Shaping a minibinder against S-adenosylmethionine decarboxylase

The target, S-adenosylmethionine decarboxylase or one domain of it: MWKNLAPNLLRQRLIIEGTTKEIVGIEQIKAYLLELAKISEMEVLENPVAYTAHDMGFGGWIHWKSSGAHFYSYPANPPLFTVDTYTCKPFSIKKVVEFTKKYFNAIKIVWKEVKV

The starting binder, 94 residues long: GEEKRYDSLDASDAIEKGFEKYEEAAPKDKNGYMTVPEDILLDFALNLVEDAQKLARSKPDGVITESELQAVIDAYVEAHPEQKEILEEPVRNQ

The predicted pose of the binder on its target:
């Protein structure tokens, strides 16, 4: 059973998924994760990691001071990306989704905020 | 009855669900795409979410009432009369 163990601590989580004409690659993932920090007003502490997941496509992640994002690029038809964010500081869903759509030139984009 | 209360996450979820219902019911062309431009619908949803989140976060207890959420939706619809048909039916009933 879920319950809020820390009611005075903000935890905002957002899932964004999008389809693209071409699969999103390693260098795009790393650059995106750095720029996402700027858009969401998060402090970057370490460089992002991105890697091939072989037949599963590409993956990457970044951990910001109070937050983080995990990214997957799936070799679907059409290609699909998904990014999960976790923050302890509020951010604008609009700014993040608009940025993500533009950055990857997404054909379709969806989001889901996860209430925890 | 009792009026529902929405924190910023409740408000964004309610708006998202309203647009999901609209998309399920909206007219589709022969290829399965909505006849309403998807970019227009995306902009509406994002603007409503932004406004609702800002309002909820401006409150001392971080919540708004269902009436306040509806007022955010109504204000946006009134400000965009060229797109009123899209916004009134499914979005206003969330």
């Amino acid at each position: 059973m879920w319950k809020n163990l820390a009611p005075n601590l903000l935890r905002q989580r957002l899932i964004i998924e999008g389809t693209t004409k071409e699969i999103v690659g390693i260098e795009q993932i790393k650059a995106y994760l750095l720029e996402l920090a700027k858009i969401s007003e998060m402090e970057v502490l370490e460089n992002p990691v991105a890697y091939t997941a072989h037949d599963m496509g590409f993956g990457g992640w970044i951990h910001w001071k109070s937050s983080g994002a995990h990214f997957y690029s799936y070799p679907a038809n059409p290609p699909l990306f998904t990014v999960d964010t976790y923050t302890c500081k509020p951010f604008s869903i609009k700014k993040v989704v608009e940025f993500t759509k533009k950055y990857f030139n997404a054909i379709k984009i969806v989001w889901k905020e996860v209430k925890v | 009855g009792e009026e529902k209360r929405y924190d910023s996450l409740d408000a964004s979820d309610a708006i998202e669900k309203g647009f999901e219902k609209y998309e399920e019911a909206a007219p589709k062309d022969k290829n399965g795409y909505m006849t309403v431009p998807e970019d227009i619908l995306l902009d509406f949803a994002l603007n409503l979410v932004e406004d609702a989140q800002k309002l909820a976060r401006s409150k001392p207890d971080g919540v708004i009432t269902e009436s306040e959420l509806q007022a955010v939706i109504d204000a946006y619809v009134e400000a965009h009369p060229e797109q009123k048909e899209i916004l009134e039916e499914p979005v206003r009933n969330q």

The site spans a target helix bearing Ile93, Lys94, Val97, Glu98 and Lys101, a strand bearing Lys108, Ile109, Trp111, Lys112 and Glu113, and neighbors including Gln12, Pro90, Phe91, Ser92 and Lys115. The binder meets it with its first two helices. All structures and outcomes here are computed, and none has been confirmed by experiment. Each candidate is compared with the working design, the best so far.

1. How is binding affected by p.Glu16Gly + p.Asp39Gln? Negatively, the prediction says. Binder Glu16 in the first helix and Asp39 in the second form salt bridges with target Lys112 and Lys101. Without these acids the binder has no reliable placement. Lost charge pairing may be responsible, though glycine also tends to loosen a helix.

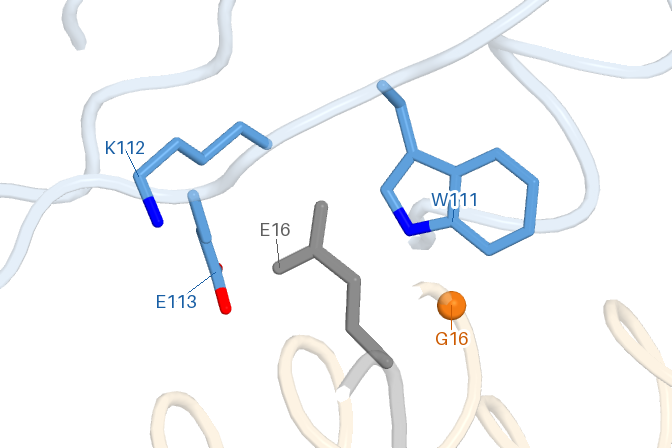
The p.Glu16Gly mutation beside target Trp111, Lys112 and Glu113, with the old side chain in gray, the new in orange and target residues in blue. Each close-up shows one of several predicted models, with close polar atoms joined by dashes; some don't hold up in repeat predictions, and the text doesn't count them.

2. Is there any binding benefit from p.Leu9Asp + p.Leu46Val? None: the pair is a predicted liability. Binder Leu9 rests against target Gln12, Glu113 and Lys115, and binder Leu46 against target Lys94, Val97 and Trp111. The candidate's position becomes uncertain. Aspartate could repel Glu113, while the shorter valine may leave a hydrophobic patch underfilled.

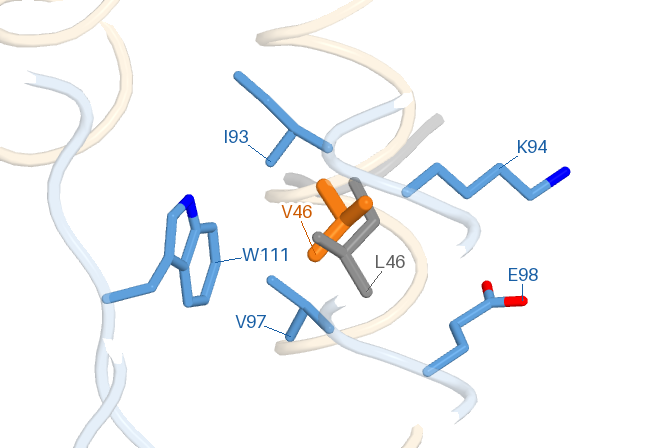
The p.Leu46Val mutation among target Ile93, Lys94, Val97 and Trp111.

3. Would p.Leu9Trp + p.Glu50His + p.Gln53Val be a gain or a loss for binding? A predicted loss. Besides Leu9, this replaces binder Glu50, which hydrogen-bonds to target Ser92 and lies along Lys94, and binder Gln53, which touches target Ile93. No convincing complex emerges. Tryptophan's bulk and the missing acid are both suspects.

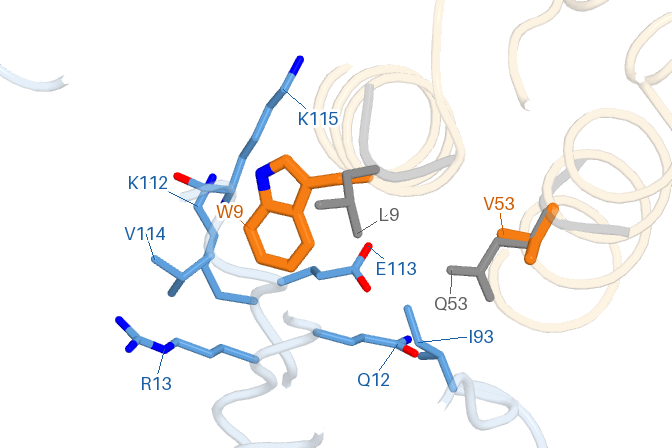
The p.Leu9Trp and p.Gln53Val mutations laid onto the earlier design's pose, near target Gln12, Ile93, Glu113 and Lys115.

4. Up, down or flat: where does p.Leu46Phe + p.Gln53Glu send predicted binding? Down, with no dependable docking. Phenylalanine keeps binder position 46 hydrophobic, but a rigid ring may not fit where leucine meets target Val97 and Trp111. Glutamate also brings a charge beside nonpolar target Ile93.

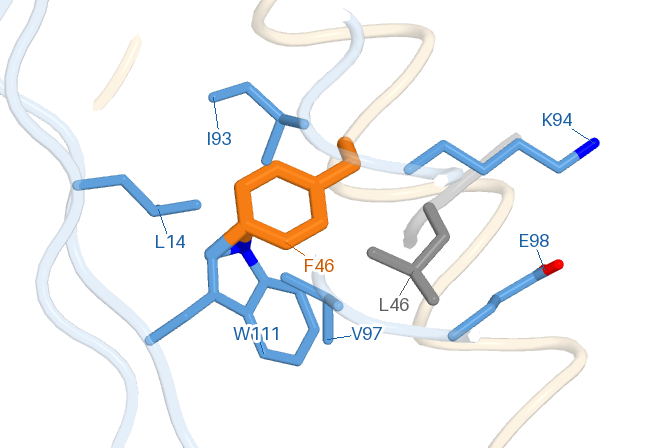
The p.Leu46Phe mutation among target Ile93, Lys94, Val97 and Trp111.

5. Does p.Glu50Ala gain or lose affinity for the target? It loses predicted affinity, and the binding mode becomes unclear. This lone mutation implicates binder Glu50 directly. Alanine cannot hydrogen-bond to target Ser92 and offers little surface to Lys94, so the long, acidic side chain probably helps seat the second helix.

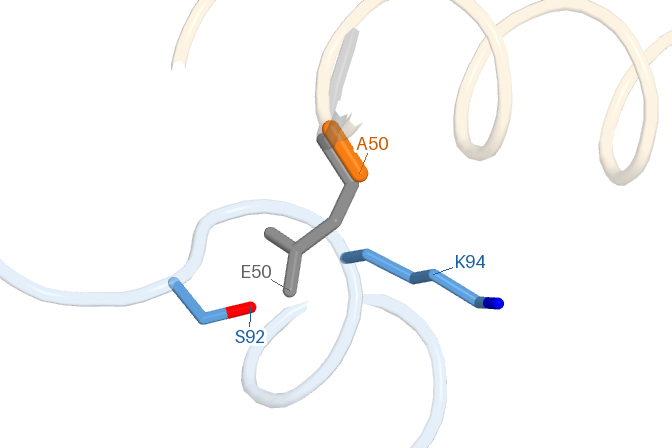
The p.Glu50Ala mutation beside target Ser92 and Lys94.

6. Should p.Leu46His + p.Val49Ile improve, impair or maintain binding? The modelling suggests it impairs binding, and no arrangement is trustworthy. Histidine puts a polar ring where binder Leu46 covers target Val97 and Trp111. Binder Val49, which touches target Ile93, grows by one carbon, so crowding could contribute too.

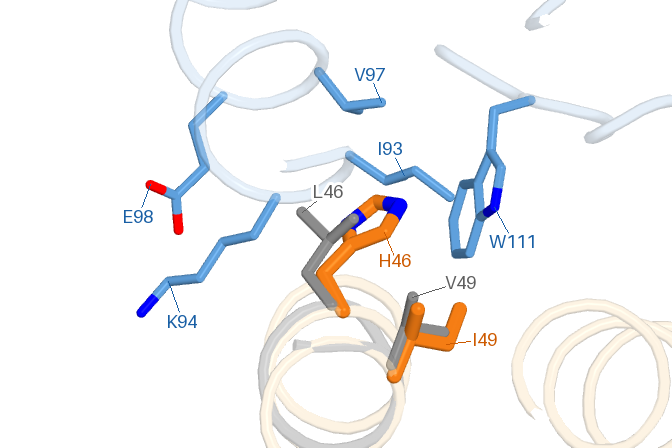
The p.Leu46His and p.Val49Ile mutations laid onto the earlier design's pose, near target Ile93, Val97 and Trp111.

7. What does p.Leu9Val + p.Gln53His do to binding? It has a positive predicted effect, and both mutations enter the working design. Binder Val9 lets go of target Gln12 but retains Glu113 and Lys115. Binder His53 still touches target Ile93 and adds a hydrogen bond to Glu113, a plausible source of the gain. Elsewhere, binder Asp10 and Glu16 lose packing against their lysines, and Asn47 swaps its hydrogen bond to target Lys94 for packing.

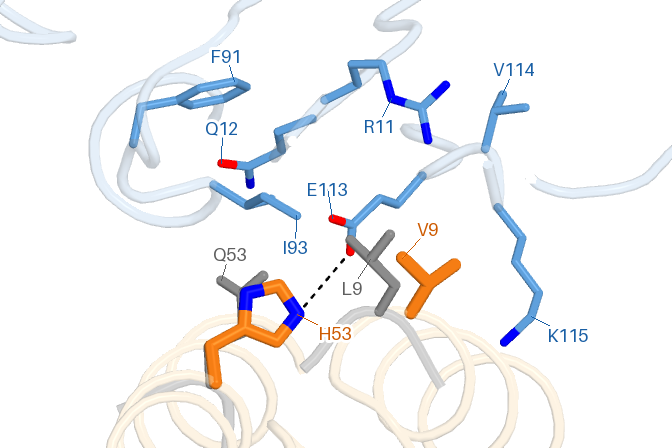
The p.Leu9Val and p.Gln53His mutations near target Gln12, Ile93, Glu113 and Lys115.

8. Does binding benefit from p.Leu46Tyr + p.His53Leu? No, this is a large predicted liability, with no credible placement. Leucine cannot make binder His53's hydrogen bond to target Glu113, and tyrosine may be too large for the patch around target Val97. Every replacement of binder Leu46 so far has fared worse, though always alongside another mutation.

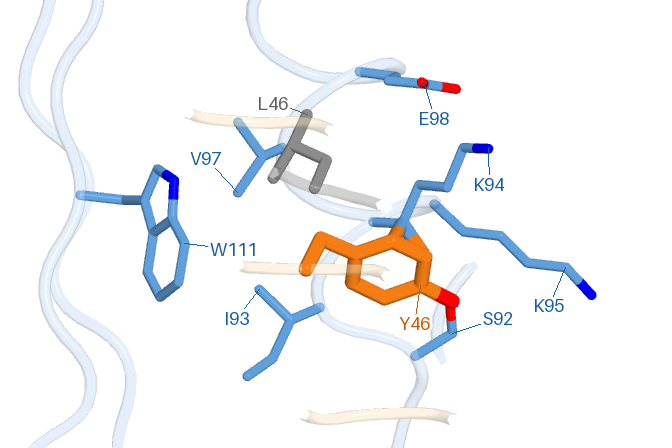
The p.Leu46Tyr mutation among target Ile93, Lys94, Val97 and Trp111.

9. Is p.Ser8His + p.Glu16Gln a gain or a loss? A predicted gain, and both are carried forward. Binder Ser8 only grazes target Glu113, whereas histidine hydrogen-bonds to it and leans on target Gln12. Binder Gln16 gives up the Lys112 salt bridge to lie against target Trp111 and hydrogen-bond to its backbone. Binder Val9 also reaches target Val114, and Arg57 bonds to the Phe91 backbone, while Ser12, Asn47 and His53 each shed a contact. Either mutation could account for the gain.

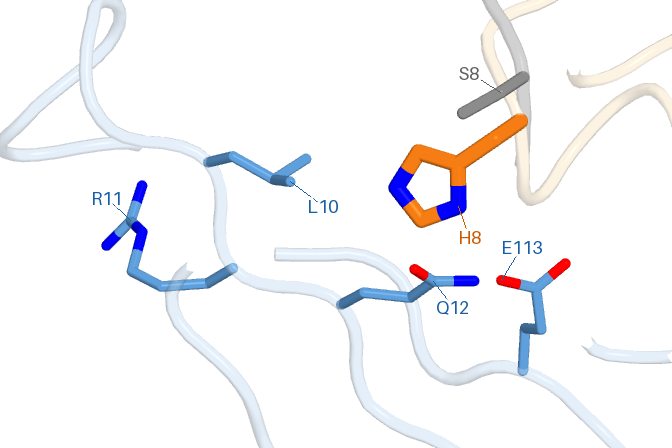
The p.Ser8His mutation beside target Arg11, Gln12 and Glu113.

10. Does p.Ser12Gln + p.His53Tyr move predicted binding up, down or nowhere? Far down. Binder Ser12 hardly reaches target Trp111 and Glu113, and its replacement hydrogen-bonds to both. But binder Tyr53 bonds to target Gln12 in place of Glu113, while binder His8, Val9 and Arg57 lose contacts with target Gln12, Val114 and Phe91, respectively. The larger side chains may be displacing their neighbors.

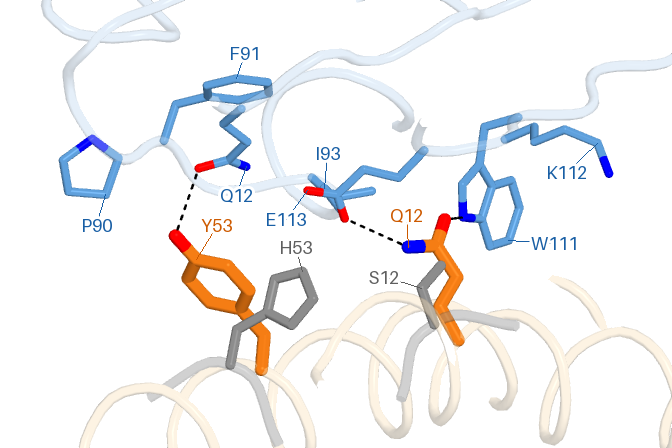
The p.Ser12Gln and p.His53Tyr mutations near target Gln12, Ile93, Trp111 and Glu113.

11. Is affinity gained or lost with p.Asp7Glu + p.Gln16Glu? Lost, by prediction. Binder Asp7, in the loop before the first helix, pairs with target Lys115, but the longer glutamate holds no lasting contact. Binder Glu16 merely brushes target Trp111 and Lys112, probably because, unlike glutamine, it cannot donate a hydrogen bond to the backbone. Contacts recovered by binder Ser12, Asn47 and His53 do not compensate.

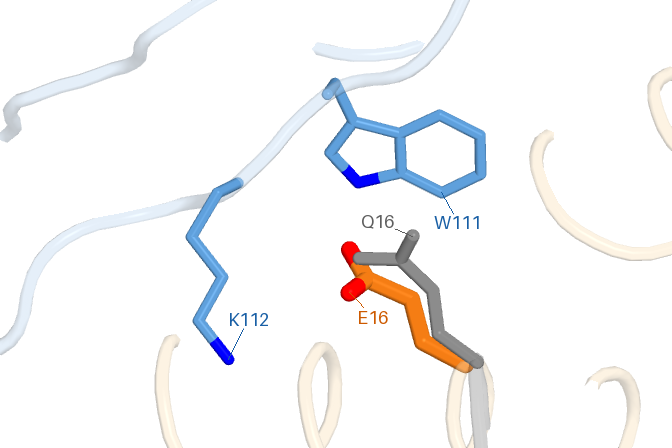
The p.Gln16Glu mutation beside target Trp111 and Lys112.

12. Will p.Gln16Met + p.Asp39Arg improve, impair or maintain binding? It is expected to impair it badly, leaving the complex ill-defined. Methionine cannot reproduce binder Gln16's hydrogen bond to the target Trp111 backbone. Arginine at binder position 39 replaces the acid paired with target Lys101 with a like charge, which should repel it.

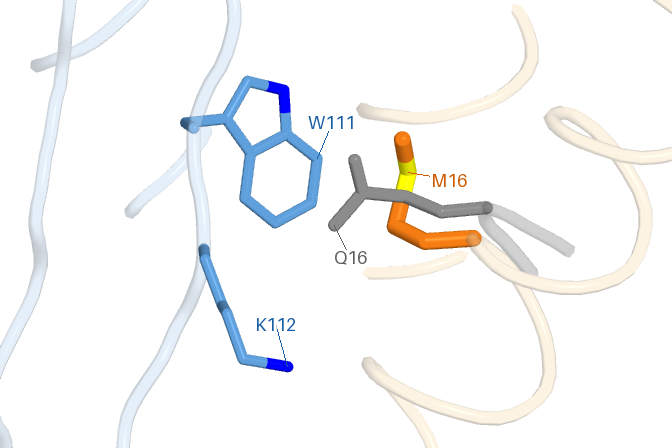
The p.Gln16Met mutation beside target Trp111 and Lys112.

13. How does binding respond to p.Gln16Tyr + p.Glu38Tyr? Very negatively, as modelled. Binder Tyr16 still touches target Trp111 but lacks the backbone bond. Binder Tyr38 trades a salt bridge with target Lys108 for packing on Lys101 and Lys108 and a hydrogen bond to the Ile109 backbone. Binder Ala45 reaches target Trp111 as well. The added contacts apparently cannot replace the two polar links removed.

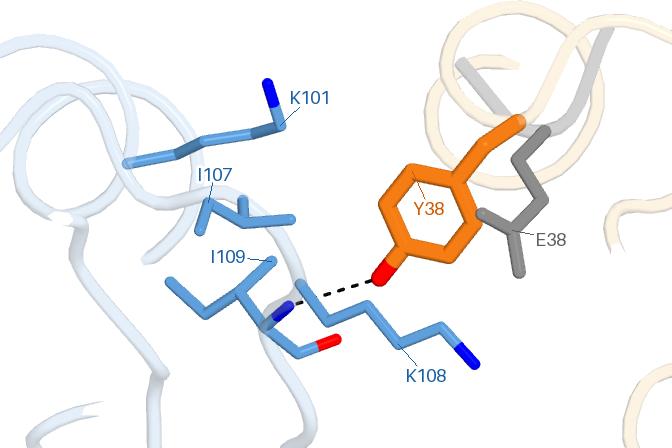
The p.Glu38Tyr mutation near target Lys101, Lys108 and Ile109.

14. Any binding benefit from p.Gln16Met + p.His53Tyr? None, and the predicted cost is large. Binder Met16 keeps only the packing on target Trp111, and binder Tyr53 again bonds to target Gln12 instead of Glu113. Binder His8 loses target Gln12, and Arg57 loses Pro90 and Phe91. Both Tyr53 candidates disturb this edge, suggesting the ring is too big, although neither tests it alone.

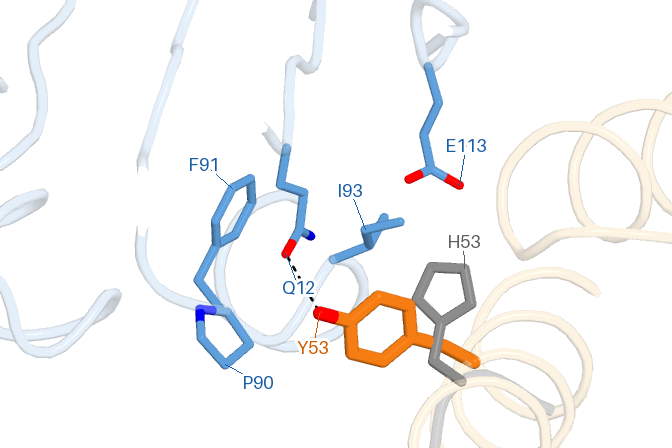
The p.His53Tyr mutation near target Gln12, Pro90, Phe91, Ile93 and Glu113.

15. Would p.Asp7Met + p.Asp10Leu + p.Ser12Asp count as a gain or a loss? A heavy predicted loss, with no settled position on the target. Binder Asp7 and Asp10 both form salt bridges with target Lys115, which hydrophobic replacements cannot do. Meanwhile, binder Asp12 puts a negative charge near target Glu113. Together they probably spoil the first helix's charge match.

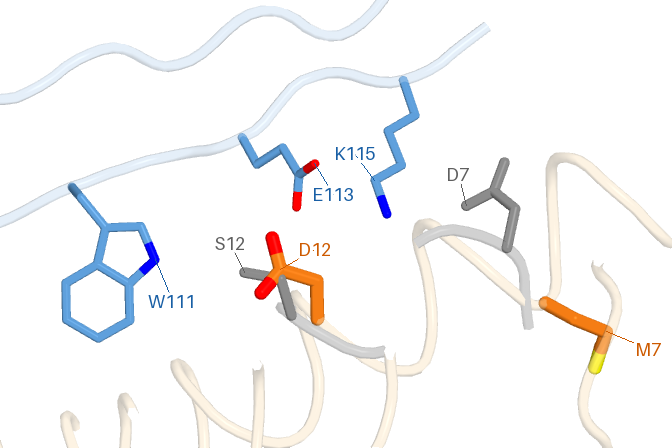
The p.Ser12Asp and p.Asp7Met mutations near target Trp111, Glu113 and Lys115.

16. Up, down or flat for p.Ser12Thr + p.Arg57Val? Predicted binding goes down. Binder Thr12 improves on serine's faint contacts, touching target Trp111 and hydrogen-bonding to Glu113, and binder His53 adds a bond to target Gln12. Binder Val57 packs against target Leu10 and Pro90 but lacks arginine's hydrogen bond to the Phe91 backbone. Losing that long, polar reach may outweigh the additions.

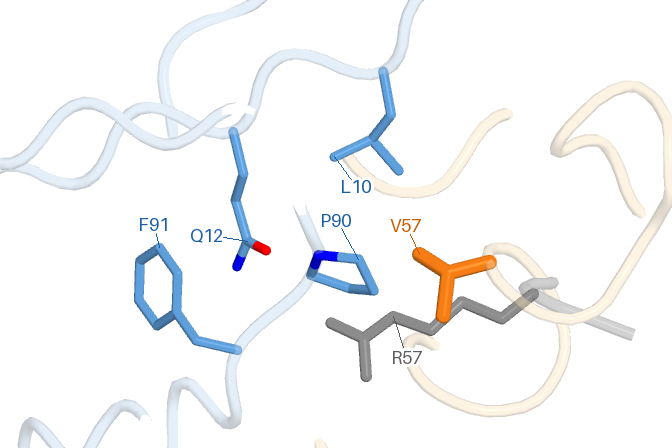
The p.Arg57Val mutation near target Leu10, Gln12, Pro90 and Phe91.

17. Does p.Ala45Gln gain or lose affinity? It gains predicted affinity and joins the working design. Binder Ala45, in the second helix, has no persistent target contact. Glutamine is long enough to lie against target Trp111 and hydrogen-bond to it. Binder Ser12 also regains its bond to target Glu113, and His53 its contact with Ile93. This mutation earns the credit alone, though the benefit may be partly indirect.

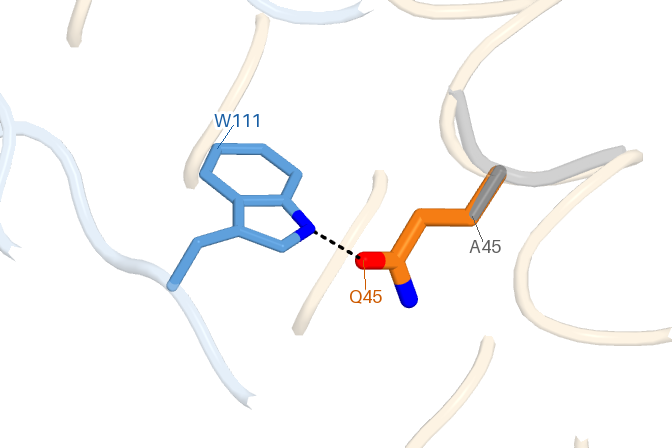
The p.Ala45Gln mutation beside target Trp111.

18. Is p.Arg5Lys + p.Val77Ala + p.Lys84Trp likely to improve, impair or maintain binding? It is predicted to improve it, and all three are kept. These binder positions lie in an early loop and the third and fourth helices, and none holds a target contact before or after. Binder Gln45 even loses its contacts with target Trp111, and Arg57 its bond to Phe91. The contacts do not explain this gain.

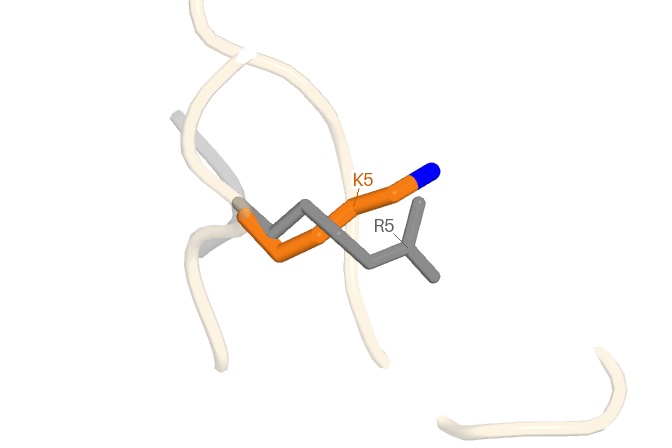
The p.Arg5Lys mutation, with no target residue close enough to draw.

19. How is binding affected by p.Leu42Asn? Negatively, according to the prediction. Binder Leu42, in the second helix, lies against target Lys101, while asparagine maintains no contact. A lysine's hydrocarbon stem makes a useful packing surface, and the small polar amide probably covers it poorly.

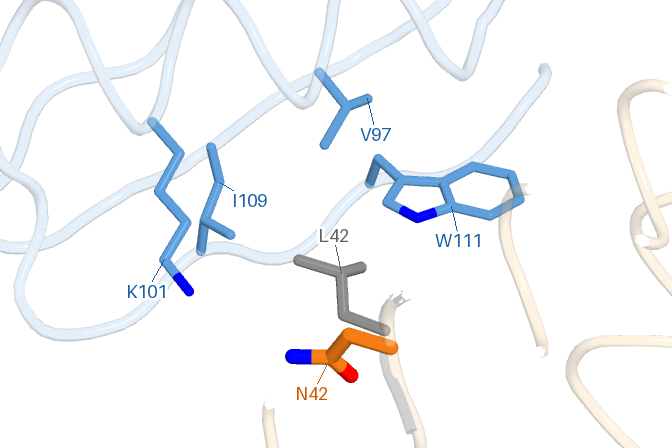
The p.Leu42Asn mutation near target Val97, Lys101, Ile109 and Trp111.

The best design overall is candidate 18, which carries p.Arg5Lys + p.Ser8His + p.Val9 in place of leucine (p.Leu9Val) + p.Glu16Gln + p.Ala45Gln + p.Gln53His + p.Val77Ala + p.Lys84Trp. Its predicted binding is far better than the starting binder's, and its interface is modelled with confidence.

Its sequence: GEEKKYDHVDASDAIQKGFEKYEEAAPKDKNGYMTVPEDILLDFQLNLVEDAHKLARSKPDGVITESELQAVIDAYAEAHPEQWEILEEPVRNQ

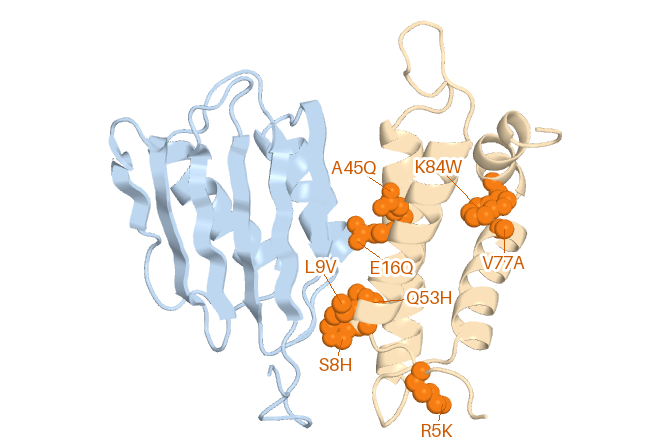
The whole final complex, with the target in pale blue, the binder in pale orange and side chains that differ from the start as orange spheres.

What does this target want? The predictions favor a compact hydrophobic center, with binder Leu46 against target Lys94, Val97 and Trp111, flanked by binder Leu42 on Lys101 and Val49 on Trp111. Around it they favor hydrogen-bonding side chains: binder His8, Ser12 and His53 toward target Glu113, Gln16 toward the Trp111 backbone, Glu50 toward Ser92, and Arg57 toward target Gln12. Valine suits binder position 9, and glutamine helps at 45, although its contact does not persist.

The target's lysines are best met by acids: binder Asp7 and Asp10 at Lys115, Asp13 at Lys112, Glu38 at Lys108 and Asp39 at Lys101. The predictions argue against removing the acids tested, bringing like charges together, placing rings at binder position 46 or tyrosine at 53, and trading Gln16's hydrogen bond for bulk. Most of these preferences come from combined mutations, with the most direct support belonging to binder Leu42, Gln45 and Glu50.